A binder for this site on the mitochondrial 10 kDa heat shock protein has to meet two kinds of chemistry at once. Leucines and phenylalanines offer nonpolar surface to bury, yet beside them lie arginines and aspartates, whose charges are costly to take out of water.

The target sequence is: MAAVKRFRPLLDRVLVQRLSPETKTKSGLVIPEKAQEKVNEAKVVAVGAGGRNKGGEVVPVSVTIGDTVLVPEYGGTKLKFDDEDYVLLRDGDILGTFNS

The starting design, a 78-residue minibinder, is: SGPGPDDISMEYIEAFFALLDRVIREGELRAREDTRDALARLSNYEKDVLKAARSEAERRRALRRVRYLRRRLRRLLQ

A model of the two together, with the target as the first chain:
Amino acid sequence: MAAVKRFRPLLDRVLVQRLSPETKTKSGLVIPEKAQEKVNEAKVVAVGAGGRNKGGEVVPVSVTIGDTVLVPEYGGTKLKFDDEDYVLLRDGDILGTFNS
Amino acid sequence: SGPGPDDISMEYIEAFFALLDRVIREGELRAREDTRDALARLSNYEKDVLKAARSEAERRRALRRVRYLRRRLRRLLQ
Repeated sequence: MAAVKRFRPLLDRVLVQRLSPETKTKSGLVIPEKAQEKVNEAKVVAVGAGGRNKGGEVVPVSVTIGDTVLVPEYGGTKLKFDDEDYVLLRDGDILGTFNS
Repeated sequence: SGPGPDDISMEYIEAFFALLDRVIREGELRAREDTRDALARLSNYEKDVLKAARSEAERRRALRRVRYLRRRLRRLLQ
């Protein structure tokens, strides 16, 4: 049933899903609105093989499936799968990762 | 890892079409190998459309988009 992770982006594209502010507290405690400010954290769901450099070599994307990443507040292509929202971004648009 | 692409829905197929269209428009298929890979993927998704479409209208729209994208890709290989 987990069909969305079978989506394979072309080139340097990365499919992410923004995290919900309400899910940041595992004990069920809702974080106040001010602490939930506009930091856009997202989970990487699918990655492309990478883009090509000037020498024609494939440069792999900088993230892997399962990574938590910081993404721009706006931009990317919005996609909807099974009533859930995803964003398709270029690898170069990702602001940072929390895994390295 | 699991069974074949029985889980591929029309939403996923259409997302691929939108991505491919953007990649073509932005000139990102610079190597012929990438264009050939895109053609192969498009052909596989075409087969999935025939199985996944839930209505005749949805199938016709999707197949028309496949024909458009295939034409664009073939032009890049010429």

All structures and binding outcomes here are computed predictions, and none comes from an assay.

At the outset, the binder's first helix lays Tyr12, Ala15, Phe16, Leu19, Leu20 and Val23 across a target surface that includes Phe7, Leu10, Leu11, Leu79 and Phe81. Binder Glu26 and Glu28 pair with target Arg13 and Arg90, while Asp34, in the second helix, pairs with target Arg52. Each mutant is made from, and compared with, the best design so far, called the working design.

The first mutant changes glutamate 26 to proline and glutamate 28 to arginine, and the predicted binding verdict is strongly unfavorable. These glutamates, at the end of the first helix and in the following loop, both form salt bridges with target Arg13 and Arg90. The mutant cannot be placed reliably on the target. Lost attraction, new repulsion and a backbone distorted by proline are all plausible causes, and the starting design stays.

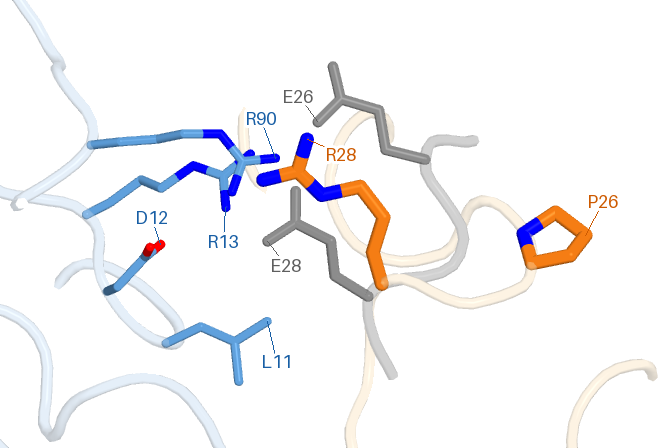
Binder Pro26 and Arg28, laid onto the earlier pose, near target Leu11, Asp12, Arg13 and Arg90, with old side chains gray, new ones orange and target residues blue. Throughout, dashed lines are the polar contacts of just the one model drawn; some don't hold up in repeat predictions, and the text doesn't count them.

Following mutation of aspartate 48 to glutamate, the target is expected to be bound about as well as by the working design. Neither acid makes steady contact from this position in the second helix. Binder Tyr12 and Arg30 gain hydrogen bonds to the target backbone without evident benefit, and the mutation is set aside.

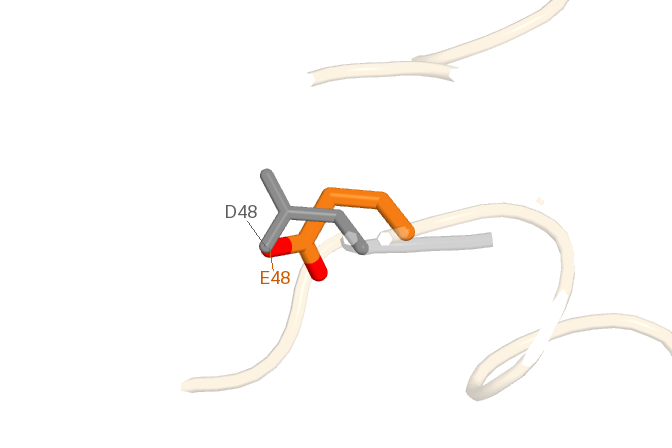
Aspartate 48 to glutamate, with no target residue near enough to draw.

The computed outcome of leucine 19 to methionine is improved engagement of the target. Leucine, in the first helix, rests against target Pro9, Leu10, Arg13 and Leu88. Methionine keeps these neighbors and also reaches Phe7, whose backbone gains a hydrogen bond from binder Tyr12. A longer, unbranched chain probably follows this surface more closely. Met19 enters the working design.

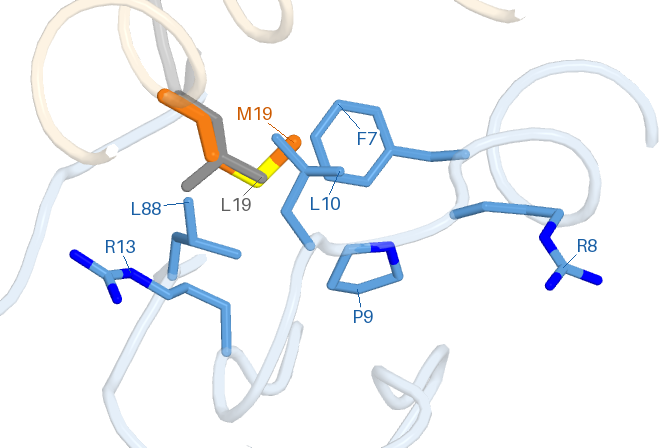
Leucine 19 to methionine, among target Phe7, Pro9, Leu10, Arg13 and Leu88.

The likely effect of aspartate 6 to asparagine with glutamate 11 to leucine is weaker predicted binding. Binder Asp6, in the opening loop, has a salt bridge with target Arg6, which neutral asparagine only grazes. At binder position 11, in the first helix, leucine merely brushes target Phe81 and Asp82, much as glutamate does. The pair seems to surrender a charge interaction without adding packing, and neither mutation is kept.

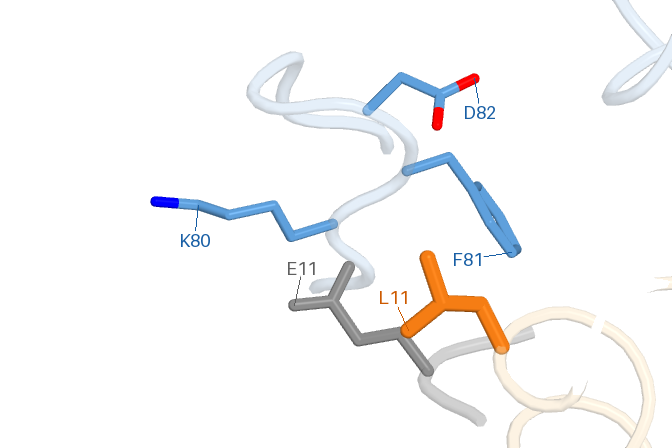
Glutamate 11 to leucine, beside target Lys80, Phe81 and Asp82.

For methionine 19 to leucine with glutamate 33 to tryptophan, the modelled verdict is strongly unfavorable. No dependable complex emerges, and the mutant is dropped. Binder Glu33, in the second helix, scarcely meets target Arg52, so its contacts explain little. Because the starting design accommodates Leu19, however, the bulky tryptophan probably adds harm beyond the loss of methionine's reach to target Phe7.

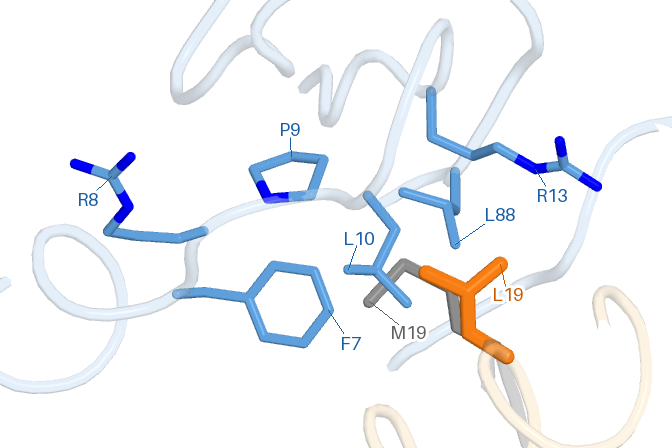
Methionine 19 to leucine, laid onto the earlier pose, among target Phe7, Pro9, Leu10, Arg13 and Leu88.

After mutation of methionine 19 to phenylalanine, the target is predicted to be bound far worse than by the working design. The binder has no convincing placement. Presumably the space between target Phe7, Pro9, Leu10, Arg13 and Leu88 admits leucine or pliable methionine but not a broad, rigid ring. Met19 stays.

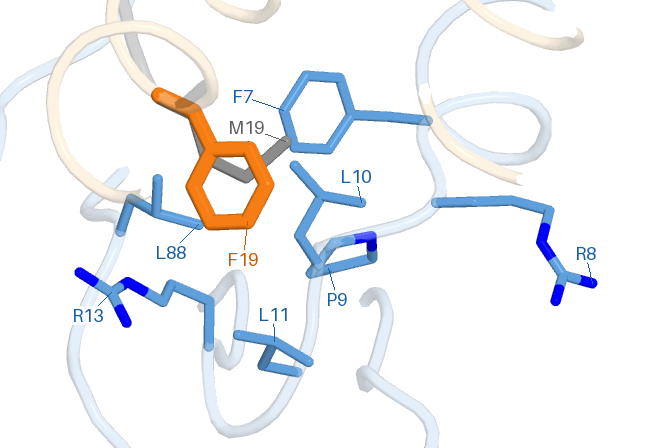
Methionine 19 to phenylalanine, laid onto the earlier pose, among target Phe7, Pro9, Leu10, Arg13 and Leu88.

The computed outcome of valine 23 to threonine is essentially no change in engagement. Valine, in the first helix, lies against target Leu10, whereas the similarly sized threonine hydrogen-bonds to target Arg13. The polar contact appears to offset the nonpolar one it replaces, and valine is retained.

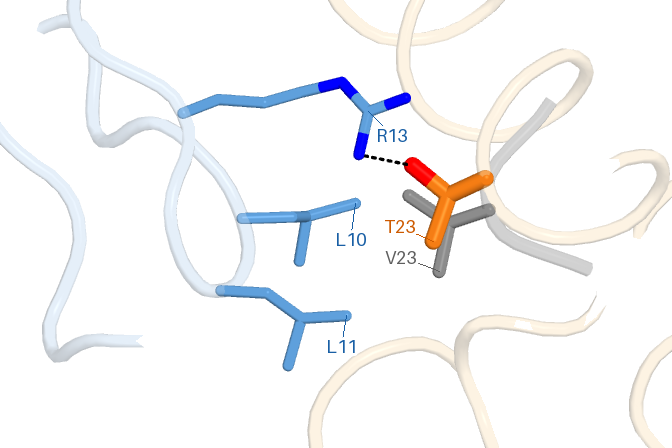
Valine 23 to threonine, near target Leu10, Leu11 and Arg13.

The expected effect of aspartate 34 to serine is much weaker binding. Aspartate sits against target Leu11 and Arg52 and forms a salt bridge with the latter. With serine, short and uncharged, the arrangement of the complex becomes uncertain, suggesting that this pairing helps anchor the second helix. The mutation is discarded.

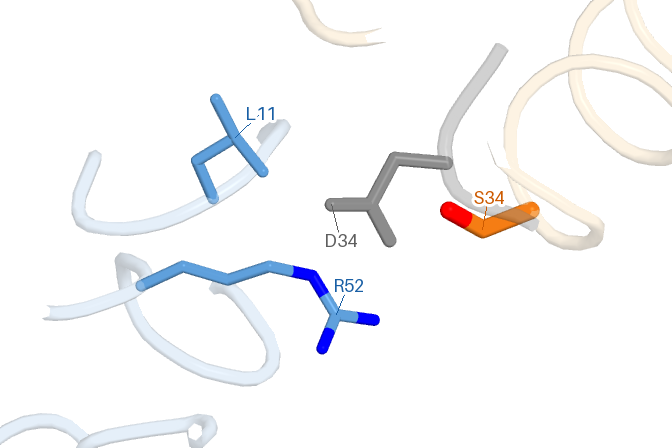
Aspartate 34 to serine, laid onto the earlier pose, beside target Leu11 and Arg52.

Looking at glutamate 26 to proline with glutamate 33 to glutamine, the predicted verdict is strongly unfavorable. The mutant lacks the Glu26 bridges to target Arg13 and Arg90, loses a charge near target Arg52, and has no trustworthy pose. Both mutants containing Pro26 fare badly, which casts suspicion on it, although it is never tested alone. The working design stands.

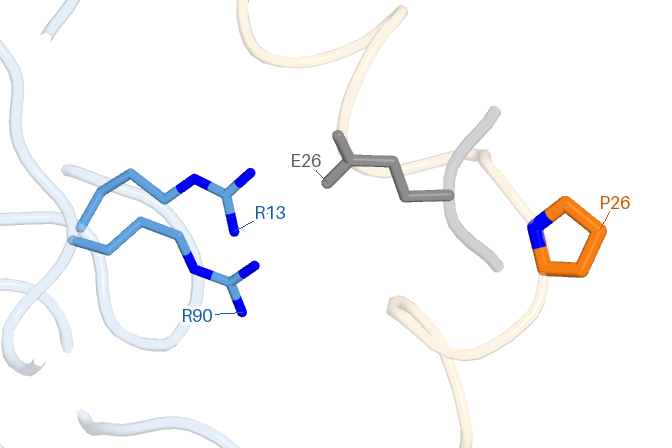
Glutamate 26 to proline, laid onto the earlier pose, near target Arg13 and Arg90.

Following aspartate 34 to glutamate, the target is expected to be bound far worse. The charge survives, yet the binder can no longer be positioned with confidence, so the contacts with target Leu11 and Arg52 are in doubt. Taken with the serine result, this implies that the site needs both a carboxylate and a particular reach. Asp34 stays.

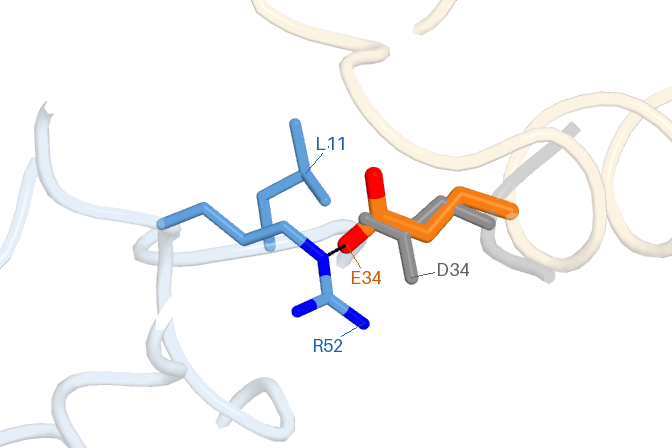
Aspartate 34 to glutamate, beside target Leu11 and Arg52.

The modelled outcome of arginine 22 to glutamate is an improvement in engagement. Arginine, in the first helix, holds a positive charge close to target Arg13. Glutamate makes only glancing contact with Arg13 and target Thr77, so the gain more likely reflects relief of repulsion than a tight new pairing. The mutation is carried forward, although binder Asp34 loses its packing against target Leu11.

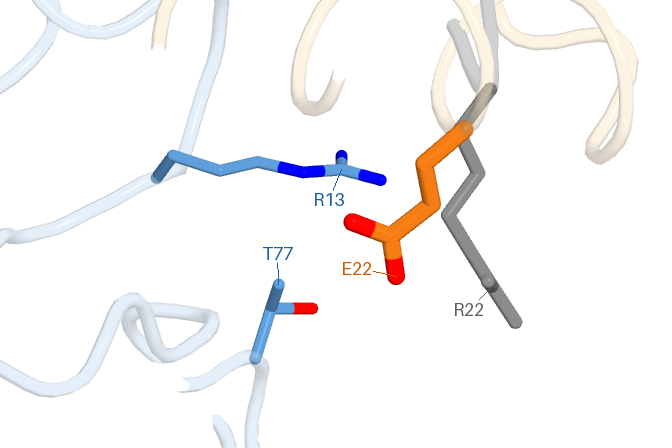
Arginine 22 to glutamate, near target Arg13 and Thr77.

The predicted effect of glutamate 28 to aspartate is that binding gets much stronger. Both acids bridge from the loop to target Arg13 and Arg90, and both lie near the like charge of target Asp12, but the shorter one leaves target Leu11. Nearby, binder Asp34 regains Leu11 and binder Val23 trades Leu11 for Arg13, while binder Phe16 and Met19 lose target Leu10 and Arg13, respectively. A shorter tether may seat the loop better, though these exchanges do not clearly explain so large a gain. Asp28 joins the working design.

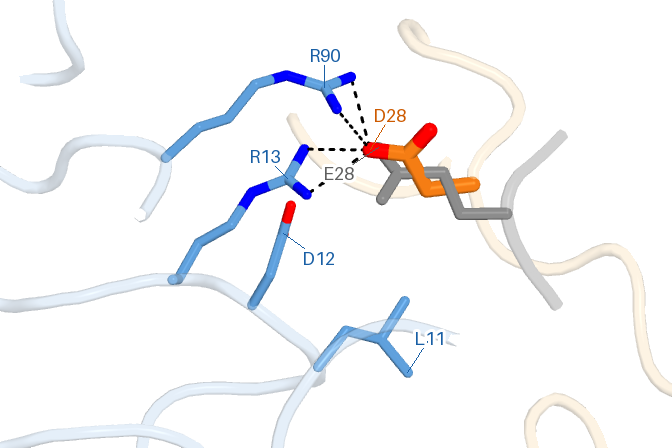
Glutamate 28 to aspartate, among target Leu11, Asp12, Arg13 and Arg90.

For glutamate 33 to aspartate, the computed verdict is neutral. In the current working design Glu33 forms a salt bridge with target Arg52, whereas aspartate makes no lasting contact. Binder Glu11 also loses its packing against target Phe81. The bridge seems dispensable, perhaps because binder Asp34 already engages the same arginine. Glu33 remains.

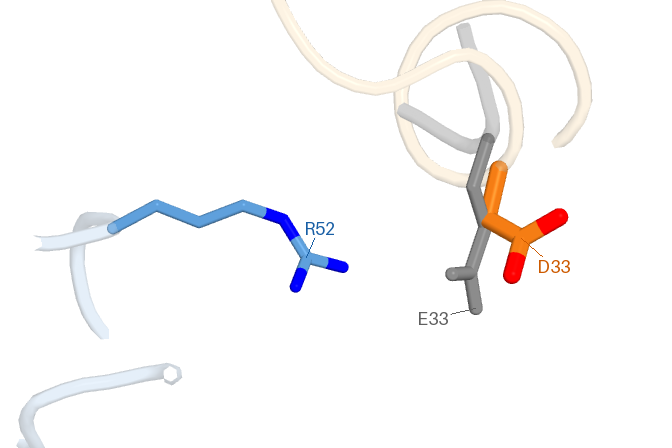
Glutamate 33 to aspartate, with target Arg52.

Following tyrosine 12 to threonine and alanine 18 to isoleucine, both in the first helix, the target is predicted to be bound better. Tyrosine covers target Ala3, Phe7 and Phe81 and hydrogen-bonds to the backbone of Arg6 and Phe7. Threonine instead bonds to the Ala3 backbone and nestles against Arg6 and Phe7. Isoleucine packs against target Leu79, which alanine hardly reaches.

Elsewhere, binder Ile8, Phe16 and Met19 pick up target Arg6, Leu10 and Arg13, respectively, and binder Glu11 is no longer close to the like charge of target Asp83. Arg13 loses a salt bridge it has by now made with binder Glu22, along with its contact with binder Val23. Neither mutation can be credited separately, and both are kept.

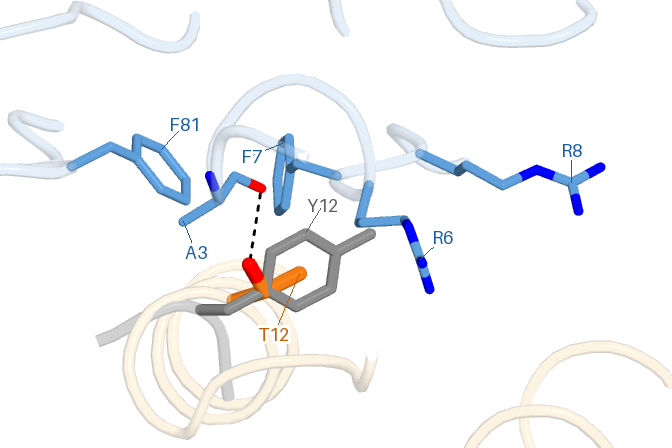
Tyrosine 12 to threonine, near target Ala3, Arg6, Phe7 and Phe81.

The computed outcome of aspartate 6 to lysine is no appreciable change in engagement. At this stage binder Asp6 meets target Arg6 through a backbone hydrogen bond, and lysine only skims that arginine. With no salt bridge left to break, the loop apparently tolerates a reversed charge. Aspartate is retained.

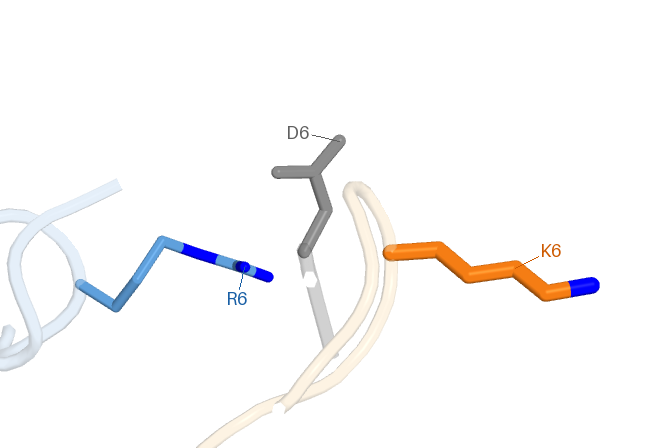
Aspartate 6 to lysine beside target Arg6, with the old binder laid onto the new pose.

The expected effect of isoleucine 8 to methionine is that binding gets neither stronger nor weaker. Either side chain leans on target Arg6 from the opening loop, suggesting that this contact is undemanding about shape. The working design keeps isoleucine.

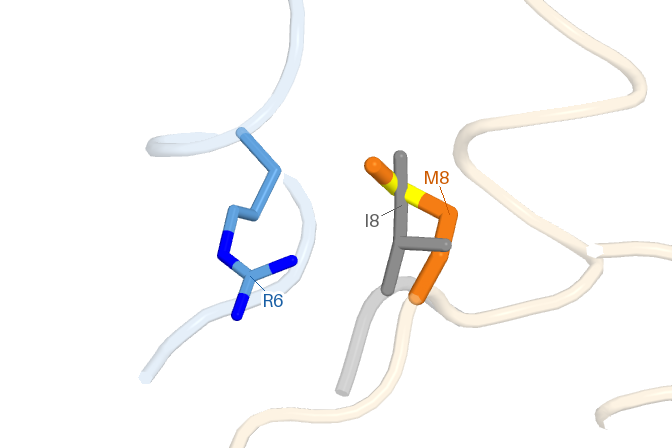
Isoleucine 8 to methionine, beside target Arg6.

Looking at threonine 12 to leucine, the predicted verdict is neutral. Leucine preserves the packing against target Arg6 and Phe7 but loses the hydrogen bond to Ala3, and binder Phe16 and Met19 let go of target Leu10 and Arg13. Its larger nonpolar surface may compensate, though the contacts do not establish this. Threonine stays.

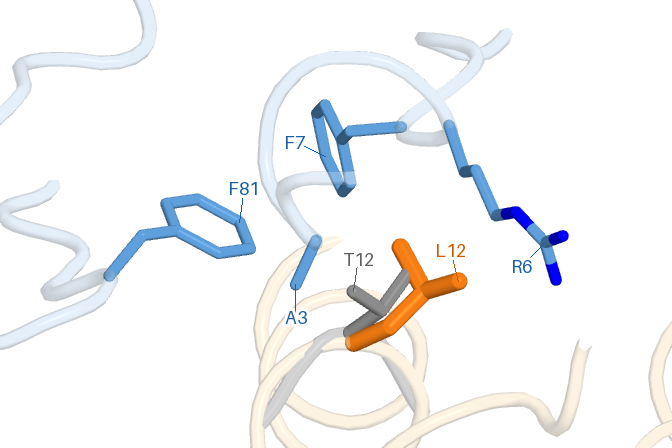
Threonine 12 to leucine, near target Ala3, Arg6, Phe7 and Phe81.

The best design overall combines tyrosine 12 to threonine, alanine 18 to isoleucine, leucine 19 to methionine, arginine 22 to glutamate and glutamate 28 to aspartate. Its interface is modelled with confidence, and it is predicted to bind far better than the starting design.

Its sequence is: SGPGPDDISMETIEAFFIMLDEVIREGDLRAREDTRDALARLSNYEKDVLKAARSEAERRRALRRVRYLRRRLRRLLQ

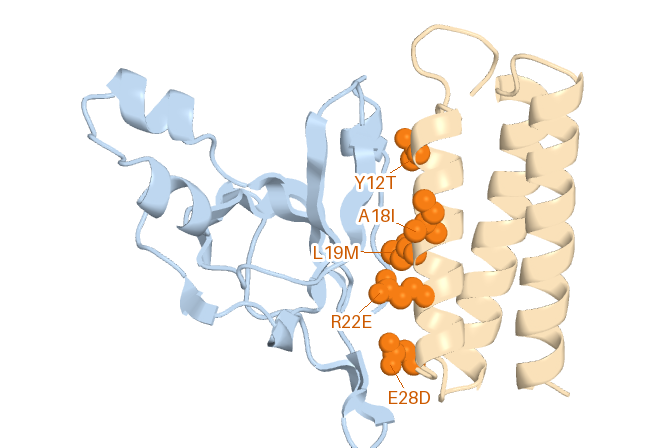
The whole final complex, with the target pale blue, the binder pale orange and side chains that differ from the start as orange spheres.

For this target, the predictions favor a nonpolar helical face followed by precisely placed acids. On that face, binder position 19 does best with flexible methionine, reaching target Phe7, Pro9, Leu10 and Leu88. Binder Ala15 meets target Phe7, Leu79 and Phe81, while binder Phe16, Leu20 and Val23 surround target Leu10. Binder Ile18, against target Leu79, is favored in combination with threonine or leucine at position 12. The target's arginines are best met by binder Glu26 and the short Asp28 facing Arg13 and Arg90, binder Asp34 facing Arg52, and glutamate rather than arginine at position 22.

The predictions allow latitude for the single substitutions tried at binder positions 6, 8, 23, 33 and 48. They disfavor phenylalanine at 19 and either serine or glutamate at 34. Less certainly, because these mutations come in pairs, they also disfavor proline at 26, arginine at 28, tryptophan at 33, and asparagine at 6 with leucine at 11. At positions 28 and 34, matching the charge is only part of the task, since a single methylene group makes a large difference to predicted binding.